# Designing a nanobody against TsaE

The target is the bacterial tRNA threonylcarbamoyladenosine biosynthesis protein TsaE: MTPFPRQHILPDEAGTMRLGAALAKGARGGDVLCLYGDLGAGKSVLARAYIRALCGADTEVPSPTFTLMQYYEAPKFDIIHADLYRLETLEEIIEIGLEERFDDALTLIEWPQRLGALLPAARLDISLTIDNDGSRLVRLVPHGQSWEGRCEHQ

The starting nanobody, numbered sequentially along its chain: QVQLVESGGGLVQAGGSLRLSCAASGFNISVWRMEWYRQAPGKEREGVALSMPNGHGTRYADSVKGRFTISRDNAKNTVYLQMNSLKPEDTAVYYCNVVRELGRRRFRNYWGQGTQVTVSA

Computed backbone of the complex, before any changes:
Amino acid sequence: MTPFPRQHILPDEAGTMRLGAALAKGARGGDVLCLYGDLGAGKSVLARAYIRALCGADTEVPSPTFTLMQYYEAPKFDIIHADLYRLETLEEIIEIGLEERFDDALTLIEWPQRLGALLPAARLDISLTIDNDGSRLVRLVPHGQSWEGRCEHQ
Amino acid sequence: QVQLVESGGGLVQAGGSLRLSCAASGFNISVWRMEWYRQAPGKEREGVALSMPNGHGTRYADSVKGRFTISRDNAKNTVYLQMNSLKPEDTAVYYCNVVRELGRRRFRNYWGQGTQVTVSA
Repeated sequence: MTPFPRQHILPDEAGTMRLGAALAKGARGGDVLCLYGDLGAGKSVLARAYIRALCGADTEVPSPTFTLMQYYEAPKFDIIHADLYRLETLEEIIEIGLEERFDDALTLIEWPQRLGALLPAARLDISLTIDNDGSRLVRLVPHGQSWEGRCEHQ
Repeated sequence: QVQLVESGGGLVQAGGSLRLSCAASGFNISVWRMEWYRQAPGKEREGVALSMPNGHGTRYADSVKGRFTISRDNAKNTVYLQMNSLKPEDTAVYYCNVVRELGRRRFRNYWGQGTQVTVSA
């Protein structure tokens, strides 16, 4: 139960994969992880590693940019991997049922800005930036009581 | 039990056409979103096309838009992917996919075994 550092400087994409797998060790049903960053920053790489750590290394984890979301079966809860980049309206969120699952599934959300008022108060914000030398800066910002003690103090 | 079986793949020259089929059993496709994906060697699986069940239409990846068409035959419980103007970059194993609710708010992904499409220059 060691708190995660809030900042990570990672040398490459493999570093992003290792971080995703490490974060998965603390996974709980009802967790919402919001992944921020530009295209190519590693959001899908982190999410895929996270999912594979919980569901098995051979799990197929295609990008849900096109399909909006994908489901995965973990032992204690479903995992939802959503990518809201192509979302046009909030009504689409309701139609695919994403909001209804925040209380019991583990949800990984790329482009969470598109949620607007539907963004859960209890969540972990993960911001990824690629520097000019290819290194990655990853910042973790916990929100809500369920995240107390899970990240180091700033 | 749920099963998806893809067919119709093969070797075709660039510019040619193929029609893939996904025969479904164990559920009624008419009420579920049905999707096509593809996976080239050494790459992650990517979405190609999807068909919504409730009249909400279809979506296509930018790389195939205007060339590929997804359709359904509910009477045959089968989904199709018509692929026109094929390019070598379309070479991949193509997979059919559905996500179904199993009750108690649990969902499960179902994949077919895939069908190989090879587009020669």

Every structure and effect described here comes from computational prediction rather than measurement.

## 1. V48L+L50I

Binder framework residue V48 grazes target F66, while L50 in CDR2 rests against F66 and T67. What does rearranging these hydrophobic side chains do?

The pair is predicted to improve binding and becomes the reference, the best design so far. Both positions keep their contacts, and binder A61 now meets F66 too. A snugger fit around that ring may explain the gain, though neither substitution is tested alone.

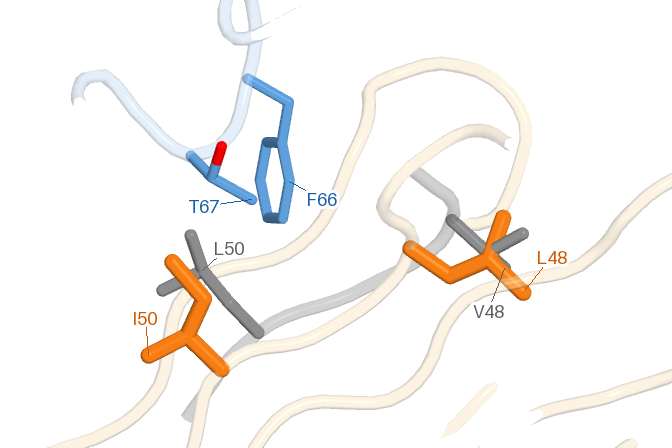
V48L+L50I near target F66 and T67, with old side chains gray, new ones orange and target residues blue. The close-ups each come from a single predicted structure, whose polar contacts are dashed; the text counts only contacts that most of the models share.

## 2. G47T+R106K

Binder framework G47 brushes target F66. R106 in CDR3 forms a salt bridge with target D78, lies against F77 and hydrogen-bonds to the A74 backbone. Can threonine and lysine stand in?

Binding is predicted to be severely impaired, and the model cannot place the nanobody reliably. Lysine keeps the charge but lacks arginine's flat, multi-donor guanidinium group, while threonine may crowd F66. Either could be responsible.

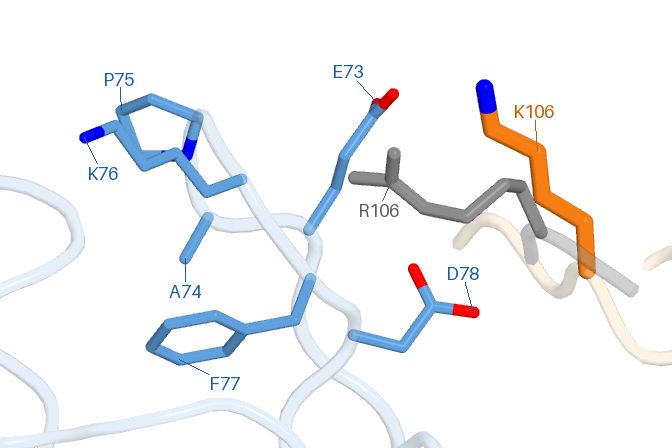
R106K beside target A74, F77 and D78.

## 3. R106Y

Could an aromatic ring alone take over binder R106's contacts with target A74, F77 and D78?

The substitution is predicted to be deleterious, leaving the binding mode uncertain. Tyrosine might lie against F77, but it cannot form a salt bridge with D78, which suggests that packing is not enough here.

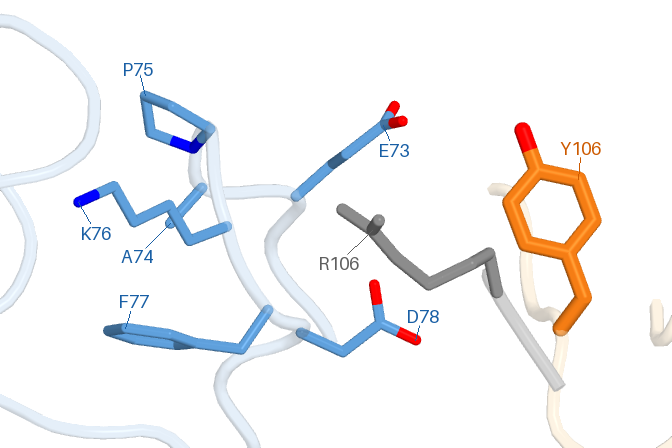
R106Y beside target A74, F77 and D78.

## 4. F107Y

In CDR3, binder F107 sits against target Y71 and hydrogen-bonds through its backbone to D78. What difference does a hydroxyl make?

It is predicted to improve binding, so Y107 enters the reference. Both contacts persist and none is added. A more polar ring tip may suit a partly exposed site, but the contacts do not explain the gain.

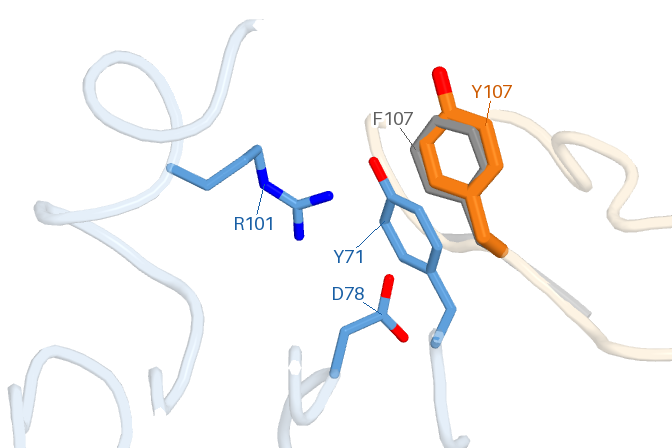
F107Y with target Y71, D78 and R101.

## 5. N109T

Binder N109, also in CDR3, hydrogen-bonds to the backbone of target Y71. How does a shorter polar side chain fare?

Threonine is predicted to be beneficial and is carried forward. The hydrogen bond survives, although binder R105 stops packing against target R101. Being β-branched, threonine may steady an extended backbone alongside the target's strand.

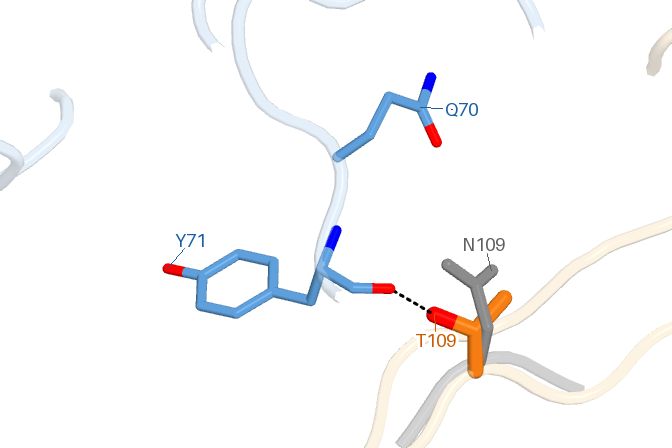
N109T next to target Q70 and Y71.

## 6. L102W+Y107R+R108H

Within the binder's CDR3, L102 skims target E73, Y107 contacts Y71 and D78, and R108 forms a salt bridge with E73. What happens when the positive charge moves one position and a tryptophan is added?

The combination is predicted to impair binding greatly. W102 still only skims E73. R107 keeps the old contacts and adds a hydrogen bond to Y71, but approaches positively charged target R101. H108 offers E73 only a hydrogen bond. Repulsion and the lost salt bridge are both plausible causes.

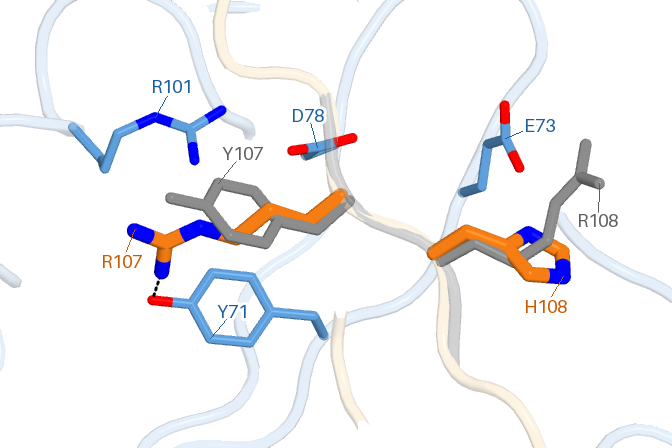
Y107R+R108H among target Y71, E73, D78 and R101.

## 7. R106K+Y107H+T109W

Binder R106 engages target D78, F77 and the backbones of A74 and F77, while Y107 and T109 both contact Y71. Will lysine and two different rings serve?

This variant is predicted to be strongly deleterious, with no dependable docking arrangement. Lysine may miss arginine's hydrogen bonds, histidine offers less packing surface, and tryptophan is bulky and lacks threonine's hydroxyl. Their effects cannot be separated.

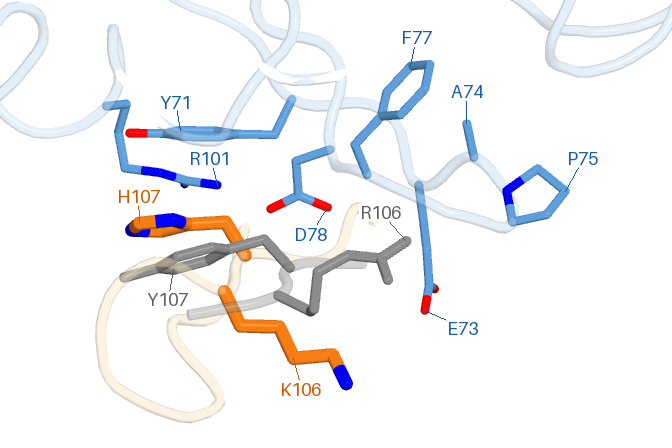
R106K+Y107H near target Y71, F77 and D78.

## 8. N28T

Binder N28 in CDR1 makes no lasting contact with the target. Does threonine there matter?

The substitution is predicted to be neutral, and the reference keeps N28. T28 is likewise out of contact, which probably explains the indifference.

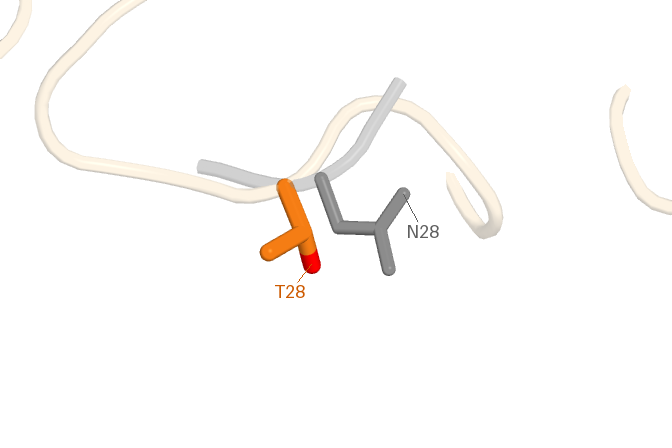
N28T, with no target residue close enough to draw.

## 9. M52E+V99L+E101P

Binder V99 in CDR3 leans on target Y71, whereas M52 in CDR2 and E101 in CDR3 have no stable target partners. What comes of changing all three?

Together they are predicted to improve binding, giving a new reference. L99 stays against Y71, and E52 and P101 remain out of contact. Elsewhere, binder E44 gains packing with target R48 and binder L102 with target E73, while binder R33 loses its hydrogen bond to the target's T67 backbone. Leucine may fill the space better, or proline may stiffen the loop, but neither is isolated.

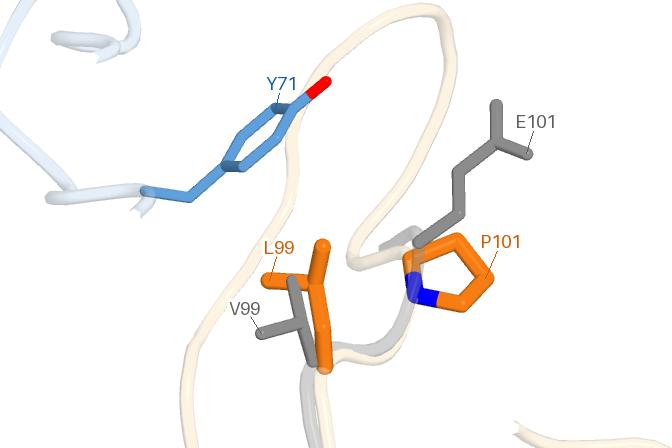
V99L+E101P with target Y71.

## 10. L99F+R106P+R108D

Binder L99 contacts target Y71, and R106 and R108 pair with target D78 and E73, respectively. How does CDR3 respond to a ring, a proline and an acid?

A large impairment of binding is predicted, and no trustworthy complex emerges. Proline cannot form a salt bridge and restricts the backbone, while aspartate would probably repel E73. The contribution of F99 is unknown.

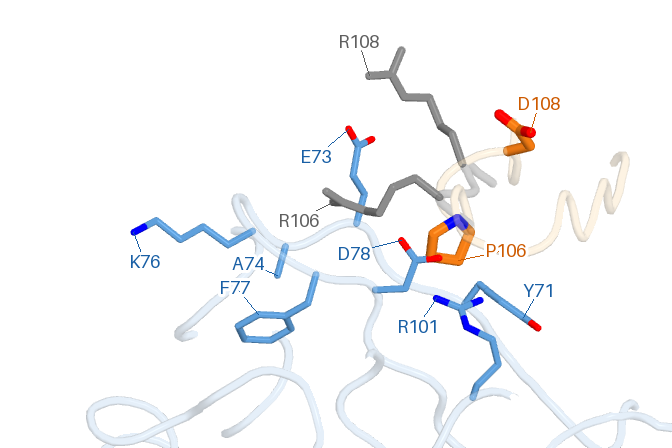
R106P+R108D laid onto the reference's pose, near target E73, F77 and D78.

## 11. L99M+R105Y+R106H

Binder R105 in CDR3 forms salt bridges with target D103 and D104 and hydrogen bonds with E100 and R101, despite sharing R101's charge. Binder R106 pairs with target D78, and L99 touches Y71. Is methionine with two aromatic residues a useful exchange?

It is predicted to be highly deleterious, and the nanobody's placement becomes unreliable. Losing the salt bridges probably outweighs any relief from repulsion, although methionine could also contribute.

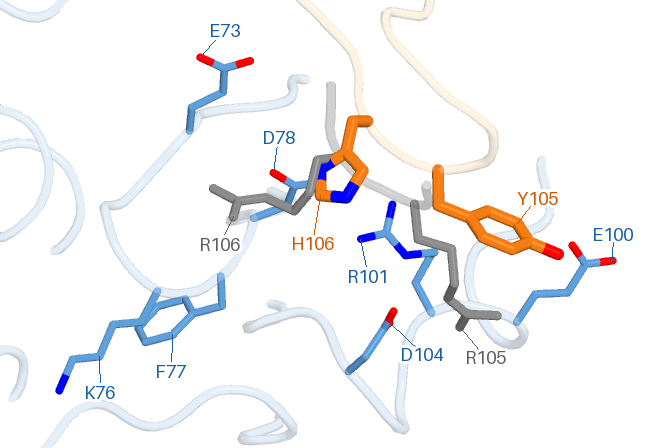
R105Y+R106H near target D78, R101 and D104.

## 12. A49M

Binder framework A49 has only glancing contact with target F66. What would a longer side chain do?

Methionine is predicted to impair binding. It makes no more contact with F66, and binder R59 loses its packing against that ring. The added bulk may disturb neighboring binder residues.

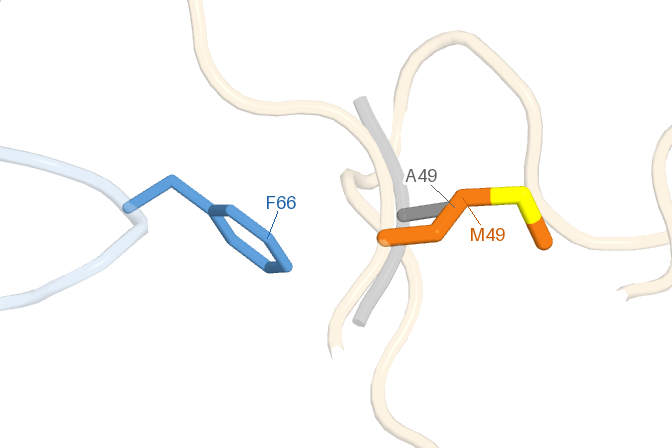
A49M near target F66.

## 13. A49G+I50Q+R106G

Binder A49 borders target F66, I50 covers F66 and T67, and R106 holds F77 and D78. What follows from two glycines and a polar amide?

The predicted effect is severely deleterious, with no well-defined binding mode. Glycine removes all of R106's side-chain interactions, and glutamine is probably a poorer partner for F66, so both patches may suffer.

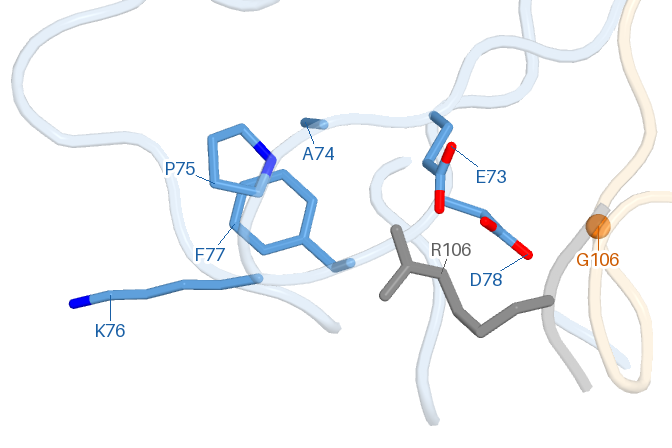
R106G beside target A74, F77 and D78.

## 14. R105F+R106K+R108H

These three binder arginines pair with target D103 and D104, D78, and E73, respectively. Can phenylalanine, lysine and histidine do their work?

Binding is predicted to be greatly impaired, and the model settles on no convincing orientation. Only lysine remains reliably positive, probably too little for this acidic surface.

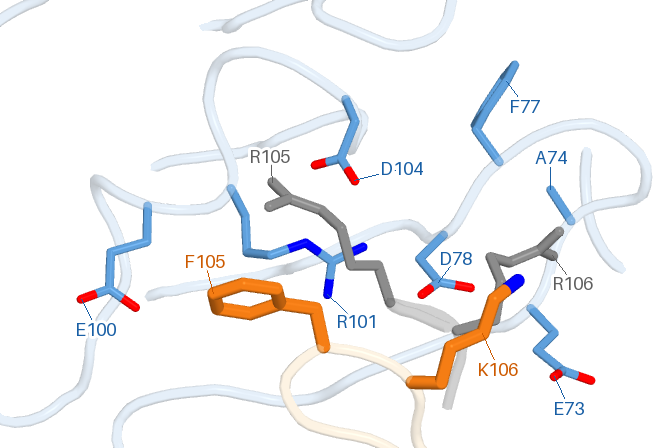
R105F+R106K near target F77, D78 and D104.

## 15. G47A+T109A

Binder G47 lightly touches target F66, and T109 hydrogen-bonds to the target's Y71 backbone. What does alanine do at both positions?

The pair is predicted to be strongly deleterious. A47 now presses against F66 and binder E44 gains a salt bridge with target R52, but A109 has no persistent contact. The missing hydrogen bond is a likely cause, though crowding at position 47 is also possible.

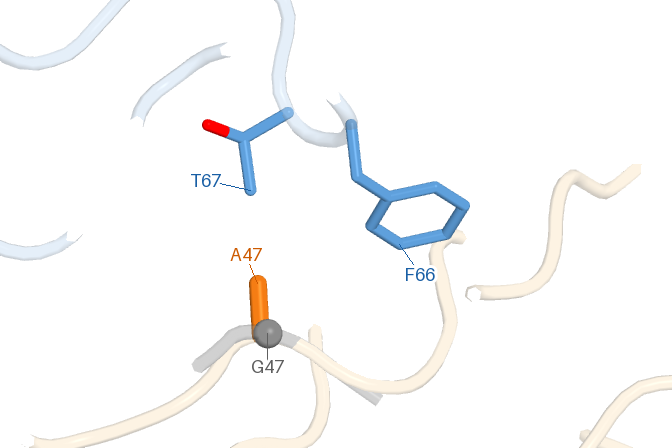
G47A near target F66 and T67.

## The final design

The best design is variant 9, which carries V48L+L50I+M52E+V99L+E101P+F107Y+N109T. It is predicted to bind far better than the starting nanobody, with a confidently modelled interface.

Its sequence: QVQLVESGGGLVQAGGSLRLSCAASGFNISVWRMEWYRQAPGKEREGLAISEPNGHGTRYADSVKGRFTISRDNAKNTVYLQMNSLKPEDTAVYYCNVLRPLGRRRYRTYWGQGTQVTVSA

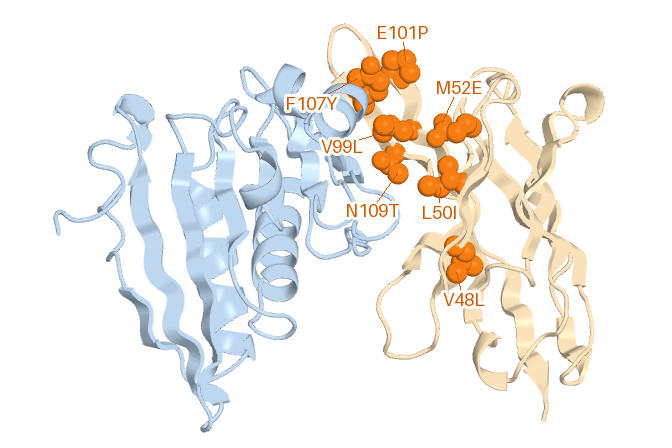
The final complex, with the target pale blue, the binder pale orange and side chains that differ from the start as orange spheres.

## What TsaE wants from a binder

The predictions favor a positively charged CDR3, with R105 facing target D103 and D104, R106 facing D78 and F77, and R108 facing E73. Every variant replacing one of these arginines is predicted to impair binding, though only R106 is tested alone.

Around target Y71, they favor tyrosine at binder position 107 and a small hydrogen-bonding residue, threonine, at 109, with leucine at 99 supported as part of a group.

At target F66 and T67, they favor hydrophobic packing from binder I50, accompanied by L48, R59 and A61. The framework supplies further contacts that no variant tests: Y37 and W111 against target P62, E44 with target R48, and R45 with target E60.

The predictions argue against removing the CDR3 arginines or adding bulk at binder position 49. More tentatively, they disfavor a positive charge at 107, any side chain at 47, and losing the hydrogen bond at 109.